The starting design is a 90-residue minibinder that sits against its target, a DsrE/DsrF-like family protein, using two helices and the loop between them.

Target sequence: MKVILHVNEKDRWDMAIGNIHNLLKLDPELIIEMLVHGEAIVNLEEKVSKSLGIYDDLEELSKKGVKFAACNNTMQKMKIDKNEMCDFVTVVPAGVMELIKKQNEGYSYVKP

Starting binder sequence: SALEKALNEKMDPVVSILLDIYKRNPKVVTLDFARYIWFRFLLYVYAKFNPGYSKKEIAEKGKIVFQNYDQEFLEKLEKEIEKYEKEKNQ

The two are predicted to dock like this:
């Protein structure tokens, strides 16, 4: 089973992360991607995530196979360089295309 | 208190992070965005000083503490942004 979580609102971040933890507890083999754009994307910056105390949790989830995908169009709009992102973050060309592509690959869509 | 001292000591690093984001794109650092970053940082510190509290208790009680620091934080951020803008325009 494969799932893509769509997070674009900064206020929904904690719920989305909680959902990932719960999903992995129920099924450790679940294939999970979190696609991030909008203002929520700053949570994937290394300095921000470390300052907020969330970096270690994100790194652990990545080591468990969770893919954190950042929208390049959002990064360009916000002038975020890839070097500012956590090392485990994957940059995708456009968030909407990533959503379409993954759903065509059989991912279930969840917006937390 | 030890909590108050910790929050005061950590306010400058959070302001510095927000200034770095501002330098990159000023439009990102709205009042709402700045408060969001500070509030989440405050909750992180508050949880460290109250390890027996549940996540719900941290969120509820931390909002009260946040209200006490909101204005001081915003004033520090505004001063640093003004300083940067003056230096940029000389």
């Amino acid at each position: 089973m494969k799932v893509i979580l769509h997070v674009n609102e900064k206020d929904r971040w904690d719920m989305a992360i909680g959902n990932i933890h719960n999903l992995l507890k129920l099924d450790p083999e679940l294939i999970i991607e979190m696609l991030v754009h909008g203002e929520a994307i700053v949570n994937l910056e290394e300095k921000v995530s470390k300052s907020l105390g969330i970096y270690d949790d994100l790194e652990e989830l990545s080591k468990k196979g969770v893919k954190f995908a950042a929208c390049n169009n959002t990064m360009q709009k916000m002038k975020i360089d890839k070097n500012e992102m956590c090392d485990f973050v994957t940059v995708v060309p456009a968030g909407v295309m990533e959503l379409i592509k993954k759903q065509n690959e059989g991912y279930s869509y969840v917006k937390p | 208190s030890a909590l108050e001292k910790a929050l005061n000591e950590k306010m400058d690093p959070v302001v510095s992070i927000l200034l770095d984001i501002y330098k990159r794109n000023p439009k990102v650092v709205t009042l709402d965005f700045a408060r969001y970053i500070w509030f989440r940082f405050l909750l992180y510190v508050y949880a460290k000083f109250n390890p027996g509290y549940s996540k719900k208790e941290i969120a509820e009680k931390g909002k009260i503490v946040f209200q006490n620091y909101d204005q001081e934080f915003l004033e520090k951020l505004e001063k640093e942004i003004e300083k940067y803008e003056k230096e940029k325009n000389q």

On the binder's first helix, Arg24 forms salt bridges with target Glu45 and Glu84, hydrogen-bonds to the backbone of Met78 and Lys79, and rests against Lys79 and Ile80. In the loop, binder Asn25 meets target Lys77 and Lys79, and binder Val28 lies against target Met78.

Along the second helix, binder Asp32 and Tyr36 engage target Lys10, while binder Phe33 covers target Val42. Binder Arg40 pairs with target Asp14, hydrogen-bonds to Asn43 and leans on Leu52. Binder Tyr44 lies over target Leu52 and Gly53.

All structures and outcomes here are computed predictions rather than measurements.

## Variant 1: D32Y and R40M

Problem: Assess whether D32Y with R40M damages binding to the target.

Solution: It does; predicted binding suffers badly. Binder Asp32 and Arg40 form salt bridges with target Lys10 and Asp14, respectively, and both replacements are uncharged. No reliable bound pose emerges. Lost charge pairing is a plausible cause, though neither substitution can be blamed alone.

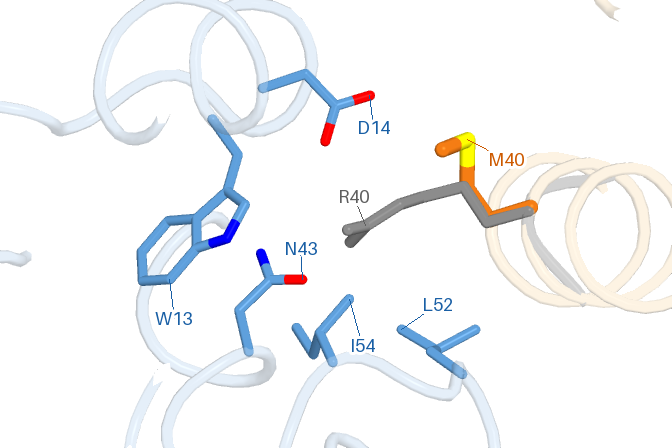
R40M is overlaid on the incumbent's pose, with the old side chain gray, the new one orange, and target residues including Asp14, Asn43 and Leu52 blue. These views use one predicted model apiece and draw its polar contacts as dashes; a bond that most other predictions lack is treated as absent in the text.

## Variant 2: D32Y and R40A

Problem: D32Y with R40A: keep or toss, binding-wise?

Solution: Toss; modelled binding worsens sharply. The same charges disappear, and alanine also lacks arginine's reach toward target Leu52. The binder again cannot be placed with confidence, so alongside D32Y, neither a long nor a short nonpolar residue serves at position 40.

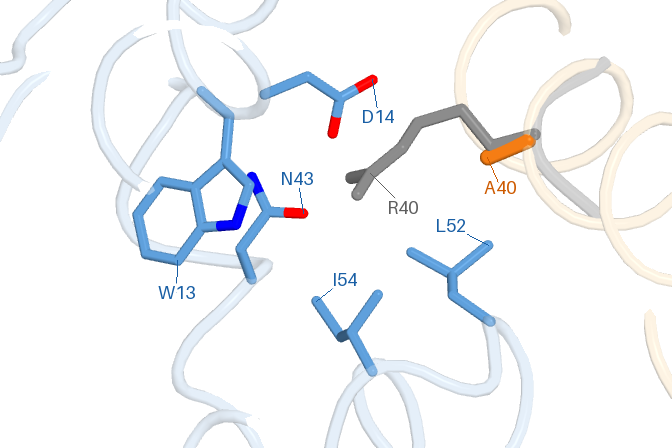
R40A is overlaid on the incumbent's pose near target Asp14, Asn43 and Leu52.

## Variant 3: R24D and R40E

Problem: Assess whether the variant with R24D and R40E is likely to gain or lose affinity.

Solution: It is likely to lose a great deal. Both binder arginines face acidic target residues: Glu45 and Glu84 for Arg24, and Asp14 for Arg40. Reversing the charges probably turns attraction into repulsion, and no dependable complex is predicted.

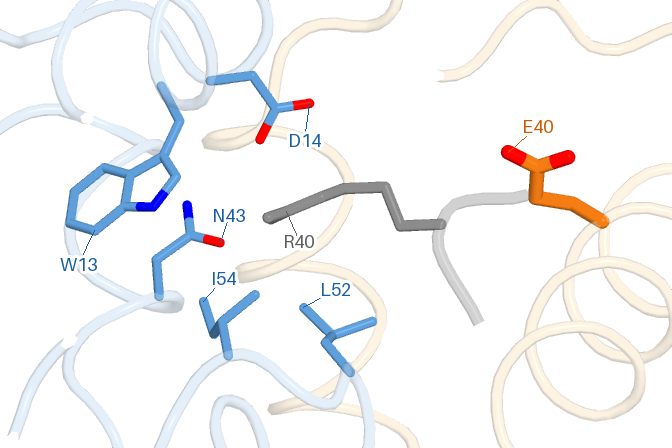
R40E is overlaid on the incumbent's pose beside target Trp13, Asp14 and Asn43.

## Variant 4: N25P

Problem: With N25P, would the binder hold the target more firmly?

Solution: No, far less firmly, according to the prediction. Binder Asn25 hydrogen-bonds to the backbone of target Lys77 and touches Lys79. Proline cannot donate that bond, and its rigid ring may distort the loop beside binder Arg24. The resulting pose is too uncertain to confirm either explanation.

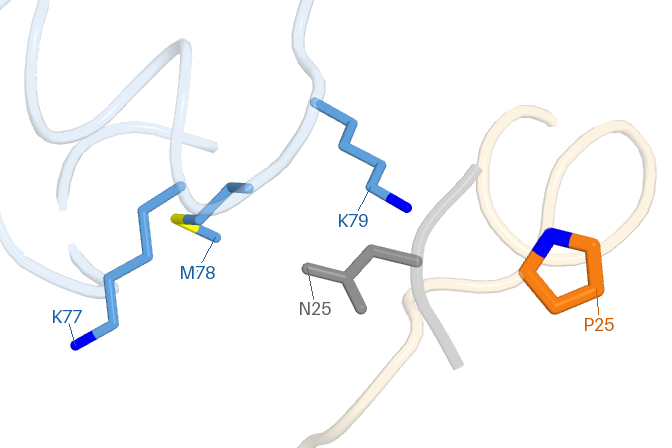
N25P is overlaid on the incumbent's pose beside target Lys77, Met78 and Lys79.

## Variant 5: I21E

Problem: Before I21E goes on the order sheet, does it hurt binding?

Solution: Yes, computed binding suffers greatly. Binder Ile21, on the first helix, only grazes target Val48, yet glutamate here leaves no convincing pose. A negative charge may be costly beside that nonpolar side chain and near target Glu45.

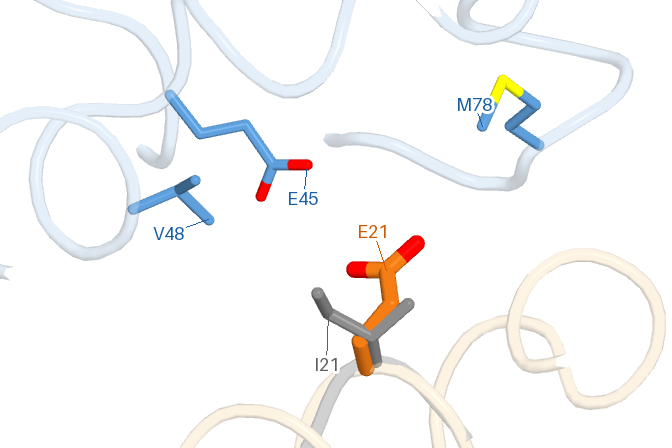
I21E is overlaid on the incumbent's pose near target Glu45, Val48 and Met78.

## Variant 6: F41S

Problem: Assume F41S is introduced. Is binding predicted to drop?

Solution: No, it is predicted to rise, and F41S enters the incumbent. On the second helix, binder Phe41 merely brushes target Ser51 and Leu52, whereas serine hydrogen-bonds to both the backbone and side chain of Ser51. This polar match apparently outweighs the losses elsewhere: binder Arg24 releases target Met78 and Ile80, and binder Arg40 loses its bond to target Asn43.

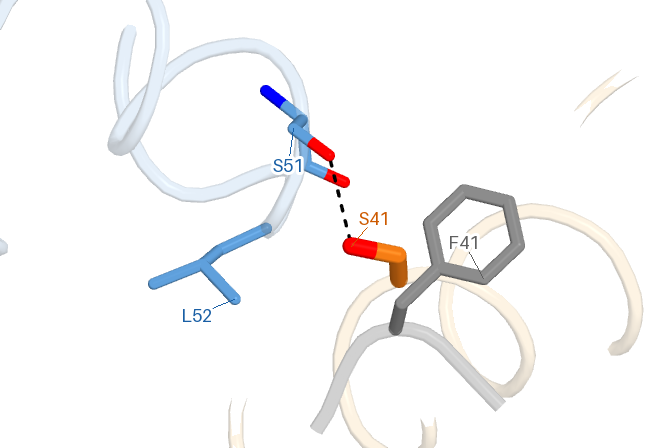
F41S is shown with target Ser51 and Leu52.

## Variant 7: K10Q

Problem: Assess whether K10Q in the binder damages binding.

Solution: It does; predicted binding suffers. Lysine and glutamine alike make only faint contact with target Ser51 from this first-helix position. However, binder Ser41 loses its hydrogen bonds to Ser51, which suggests that the harm is indirect.

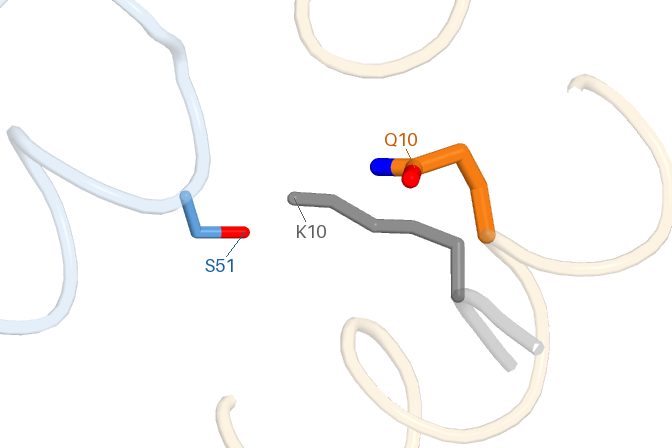
The binder's K10Q is shown with target Ser51.

## Variant 8: I17W and Y44Q

Problem: I17W with Y44Q: keep or toss?

Solution: Toss; modelled binding is far worse. Binder Ile17 skims target Lys47, Val48 and Ser51, while binder Tyr44 covers target Leu52 and Gly53. Tryptophan may crowd the first site, and glutamine removes a flat ring from the second. The variant has no trustworthy pose, and the effects cannot be separated.

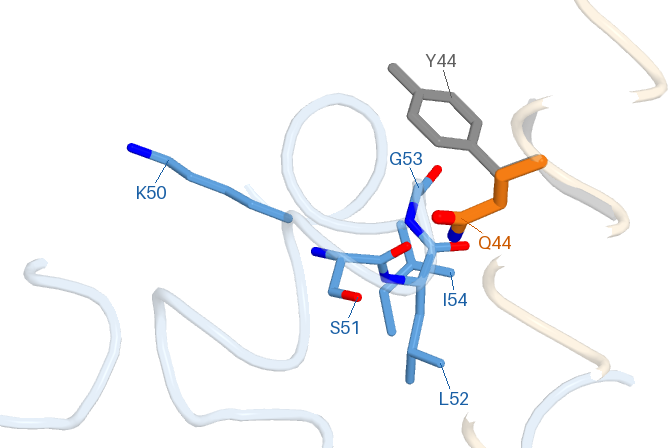
Y44Q is overlaid on the incumbent's pose near target Ser51, Leu52 and Gly53.

## Variant 9: F33L

Problem: Assess whether the F33L variant is likely to gain or lose affinity.

Solution: It is likely to gain substantially, and F33L joins F41S in the incumbent. Binder Phe33 rests on target Val42, whereas leucine only lightly meets Val42 and target Lys10, so local contacts do not explain the gain. Elsewhere, binder Asp20 gains a salt bridge with target Lys47, and binder Arg24 and Asn25 settle against target Ile80 and Lys79. The smaller side chain may let the whole binder seat better.

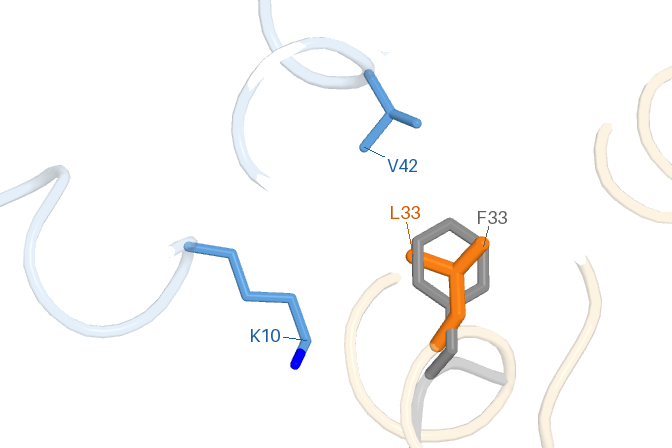
F33L is shown with target Lys10 and Val42.

## Variant 10: R40Y and Y44S

Problem: Would R40Y with Y44S give a firmer hold on the target?

Solution: No, the predicted hold is much weaker. Binder Tyr40 cannot form a salt bridge with target Asp14 and scarcely reaches Leu52, while binder Ser44 only grazes the patch that tyrosine covers. The pose shifts, separating binder Ile17 and Asp20 from target Lys47 and costing binder Arg24 its packing against target Glu84. Either substitution, or both, could be responsible.

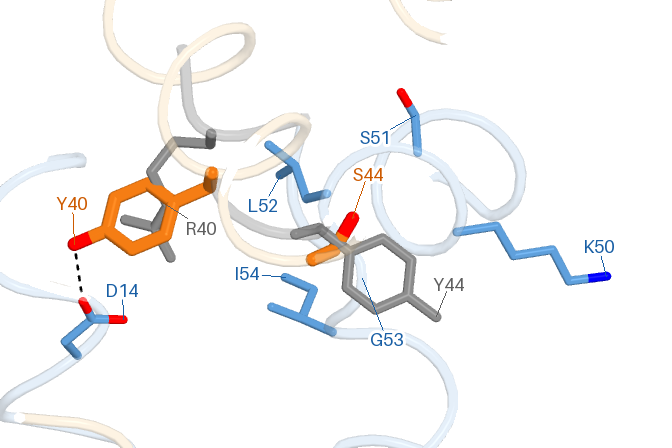
R40Y and Y44S are shown with target residues including Asp14, Leu52 and Gly53.

## Variant 11: P13L and N25E

Problem: Before ordering P13L with N25E, should we expect them to hurt binding?

Solution: No, they are expected to help, and both join the incumbent. Binder Pro13 has no lasting target contact, while leucine brushes target Ser51 and generally suits a helix better. Binder Glu25 trades the hydrogen bond to the backbone of target Lys77 for a salt bridge with Lys79. Binder Lys10 also gains a bond to the backbone of target Ser51, although binder Tyr36 comes away from target Leu52. Neither substitution can take sole credit.

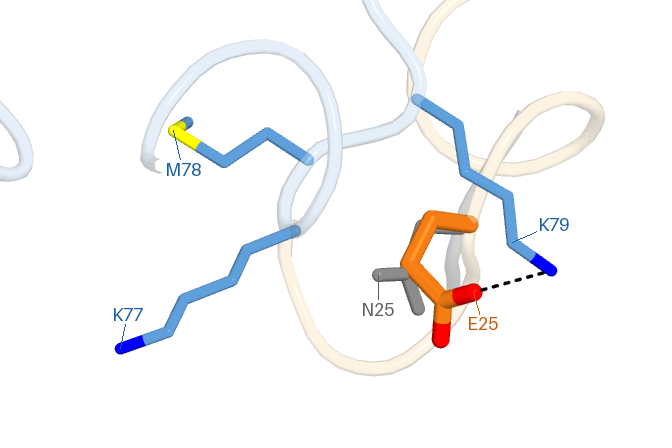
N25E is shown with target Lys77, Met78 and Lys79.

## Variant 12: I17Q

Problem: Assume I17Q is introduced. Is binding predicted to drop?

Solution: Yes, it is predicted to drop. Binder Ile17 lies against target Lys47, whereas glutamine hydrogen-bonds to that residue's backbone and to Ser51. Meanwhile, binder Asp20 loses its salt bridge to Lys47, and binder Ser41 its bond to the Ser51 side chain. The new bonds seem to displace more useful ones.

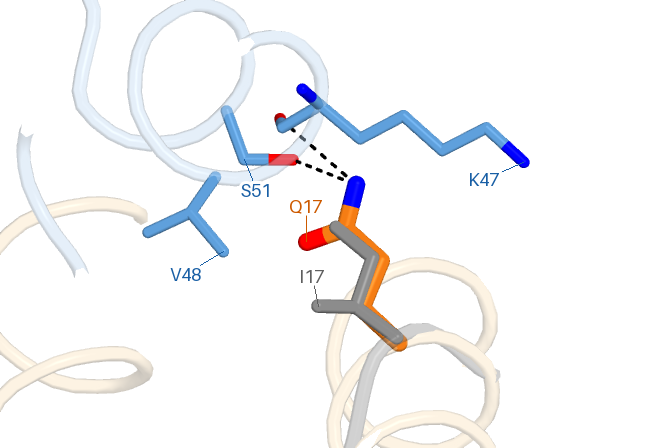
I17Q is shown with target Lys47, Val48 and Ser51.

## Variant 13: T30K

Problem: Assess whether T30K damages binding.

Solution: It doesn't; predicted binding is stable, and the incumbent stays. In the binder's loop, Thr30 makes only glancing contact with target Glu39, and so does lysine. Opposite charges nearby do not guarantee a salt bridge.

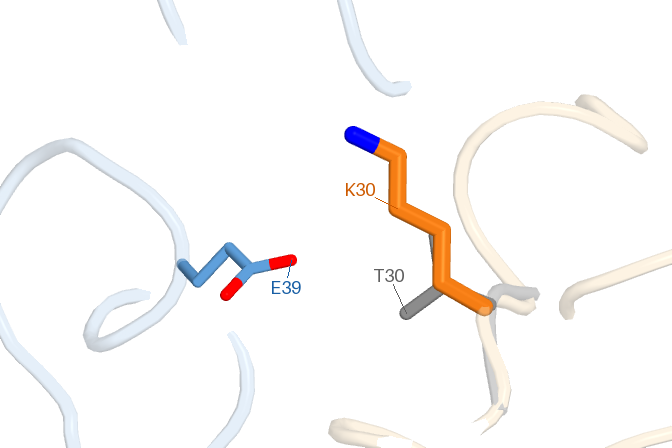
T30K is shown with target Glu39.

## Variant 14: R24L

Problem: R24L: keep or toss, binding-wise?

Solution: Toss; computed binding falls steeply. Leucine can reproduce neither binder Arg24's salt bridges to target Glu45 and Glu84 nor its bonds to the backbone of Met78 and Lys79. No reliable pose remains, suggesting that nonpolar packing alone cannot satisfy this site.

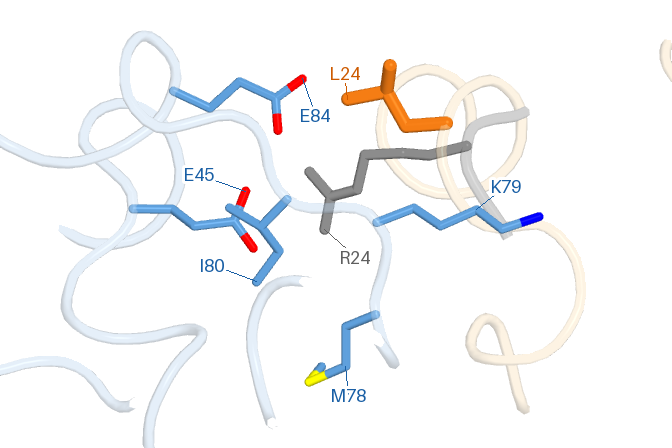
R24L is overlaid on the incumbent's pose among target Glu45, Met78, Lys79, Ile80 and Glu84.

## Variant 15: E25S

Problem: Assess whether the E25S variant is likely to gain or lose affinity.

Solution: Likely neither; predicted affinity holds, and the incumbent keeps Glu25. Serine still rests against target Lys79 but gives up the salt bridge. That bridge therefore seems dispensable, which cautions against crediting it for the gain in variant 11.

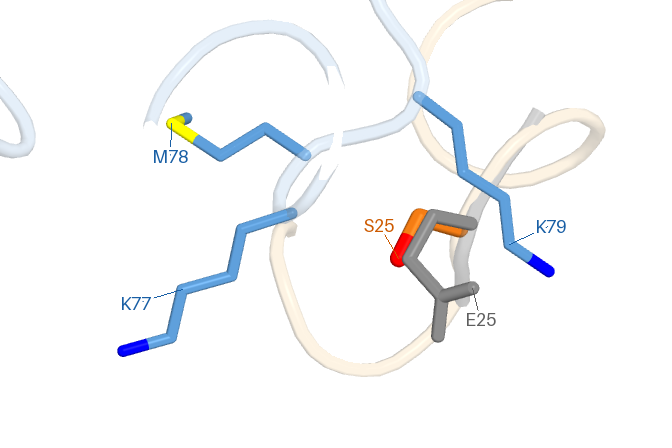
E25S is shown with target Lys77, Met78 and Lys79.

## Variant 16: G52N

Problem: With G52N, would the binder hold on more firmly?

Solution: No, it is predicted to hold about as firmly as before, so the incumbent stands. Neither glycine nor asparagine keeps contact with the target from this binder loop position.

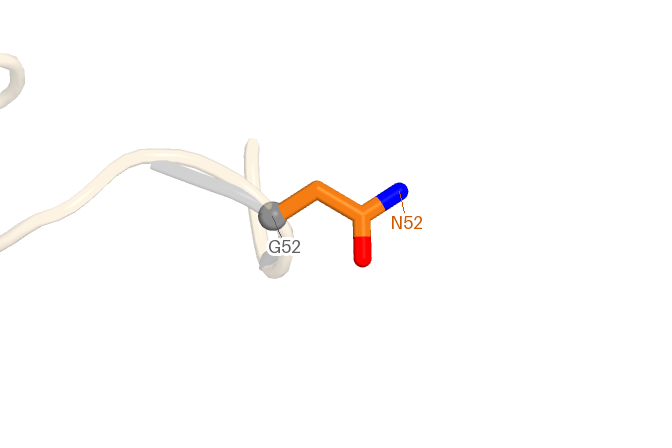
G52N is shown with no target residue close enough to draw.

## What this target wants

The best design overall carries P13L, N25E, F33L and F41S. It ranks far above the start, with a confidently predicted interface.

Final binder sequence: SALEKALNEKMDLVVSILLDIYKREPKVVTLDLARYIWFRSLLYVYAKFNPGYSKKEIAEKGKIVFQNYDQEFLEKLEKEIEKYEKEKNQ

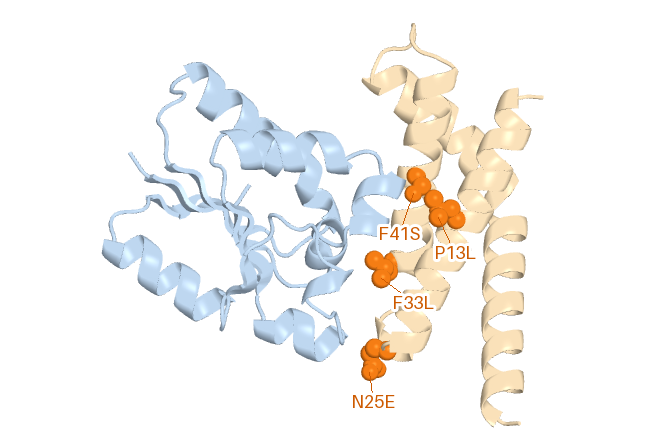
The final complex shows the target in pale blue and the binder in pale orange, with side chains that differ from the start as orange spheres.

The predictions favor arginine at binder position 24, where it reaches target Glu45, Glu84 and the neighboring backbone. They also favor keeping binder Asp32 opposite target Lys10, Arg40 opposite target Asp14, and Tyr44 over target Leu52 and Gly53, although that evidence comes only from paired substitutions. Binder Asp20, Val28, Tyr36 and Ile37 contribute contacts but are never varied.

Around target Lys47 to Ser51, the preferred binder residues are a small hydrogen-bonding serine at 41, lysine at 10, and nonpolar isoleucines at 17 and 21. Leucine does much better than phenylalanine at 33. With leucine at 13, position 25 accepts glutamate or serine, and the substitutions tried at 30 and 52 matter little.

The predictions disfavor removing or reversing the arginine charges, proline at 25, an acid at 21, and new polar groups that disturb existing bonds to target Lys47 and Ser51.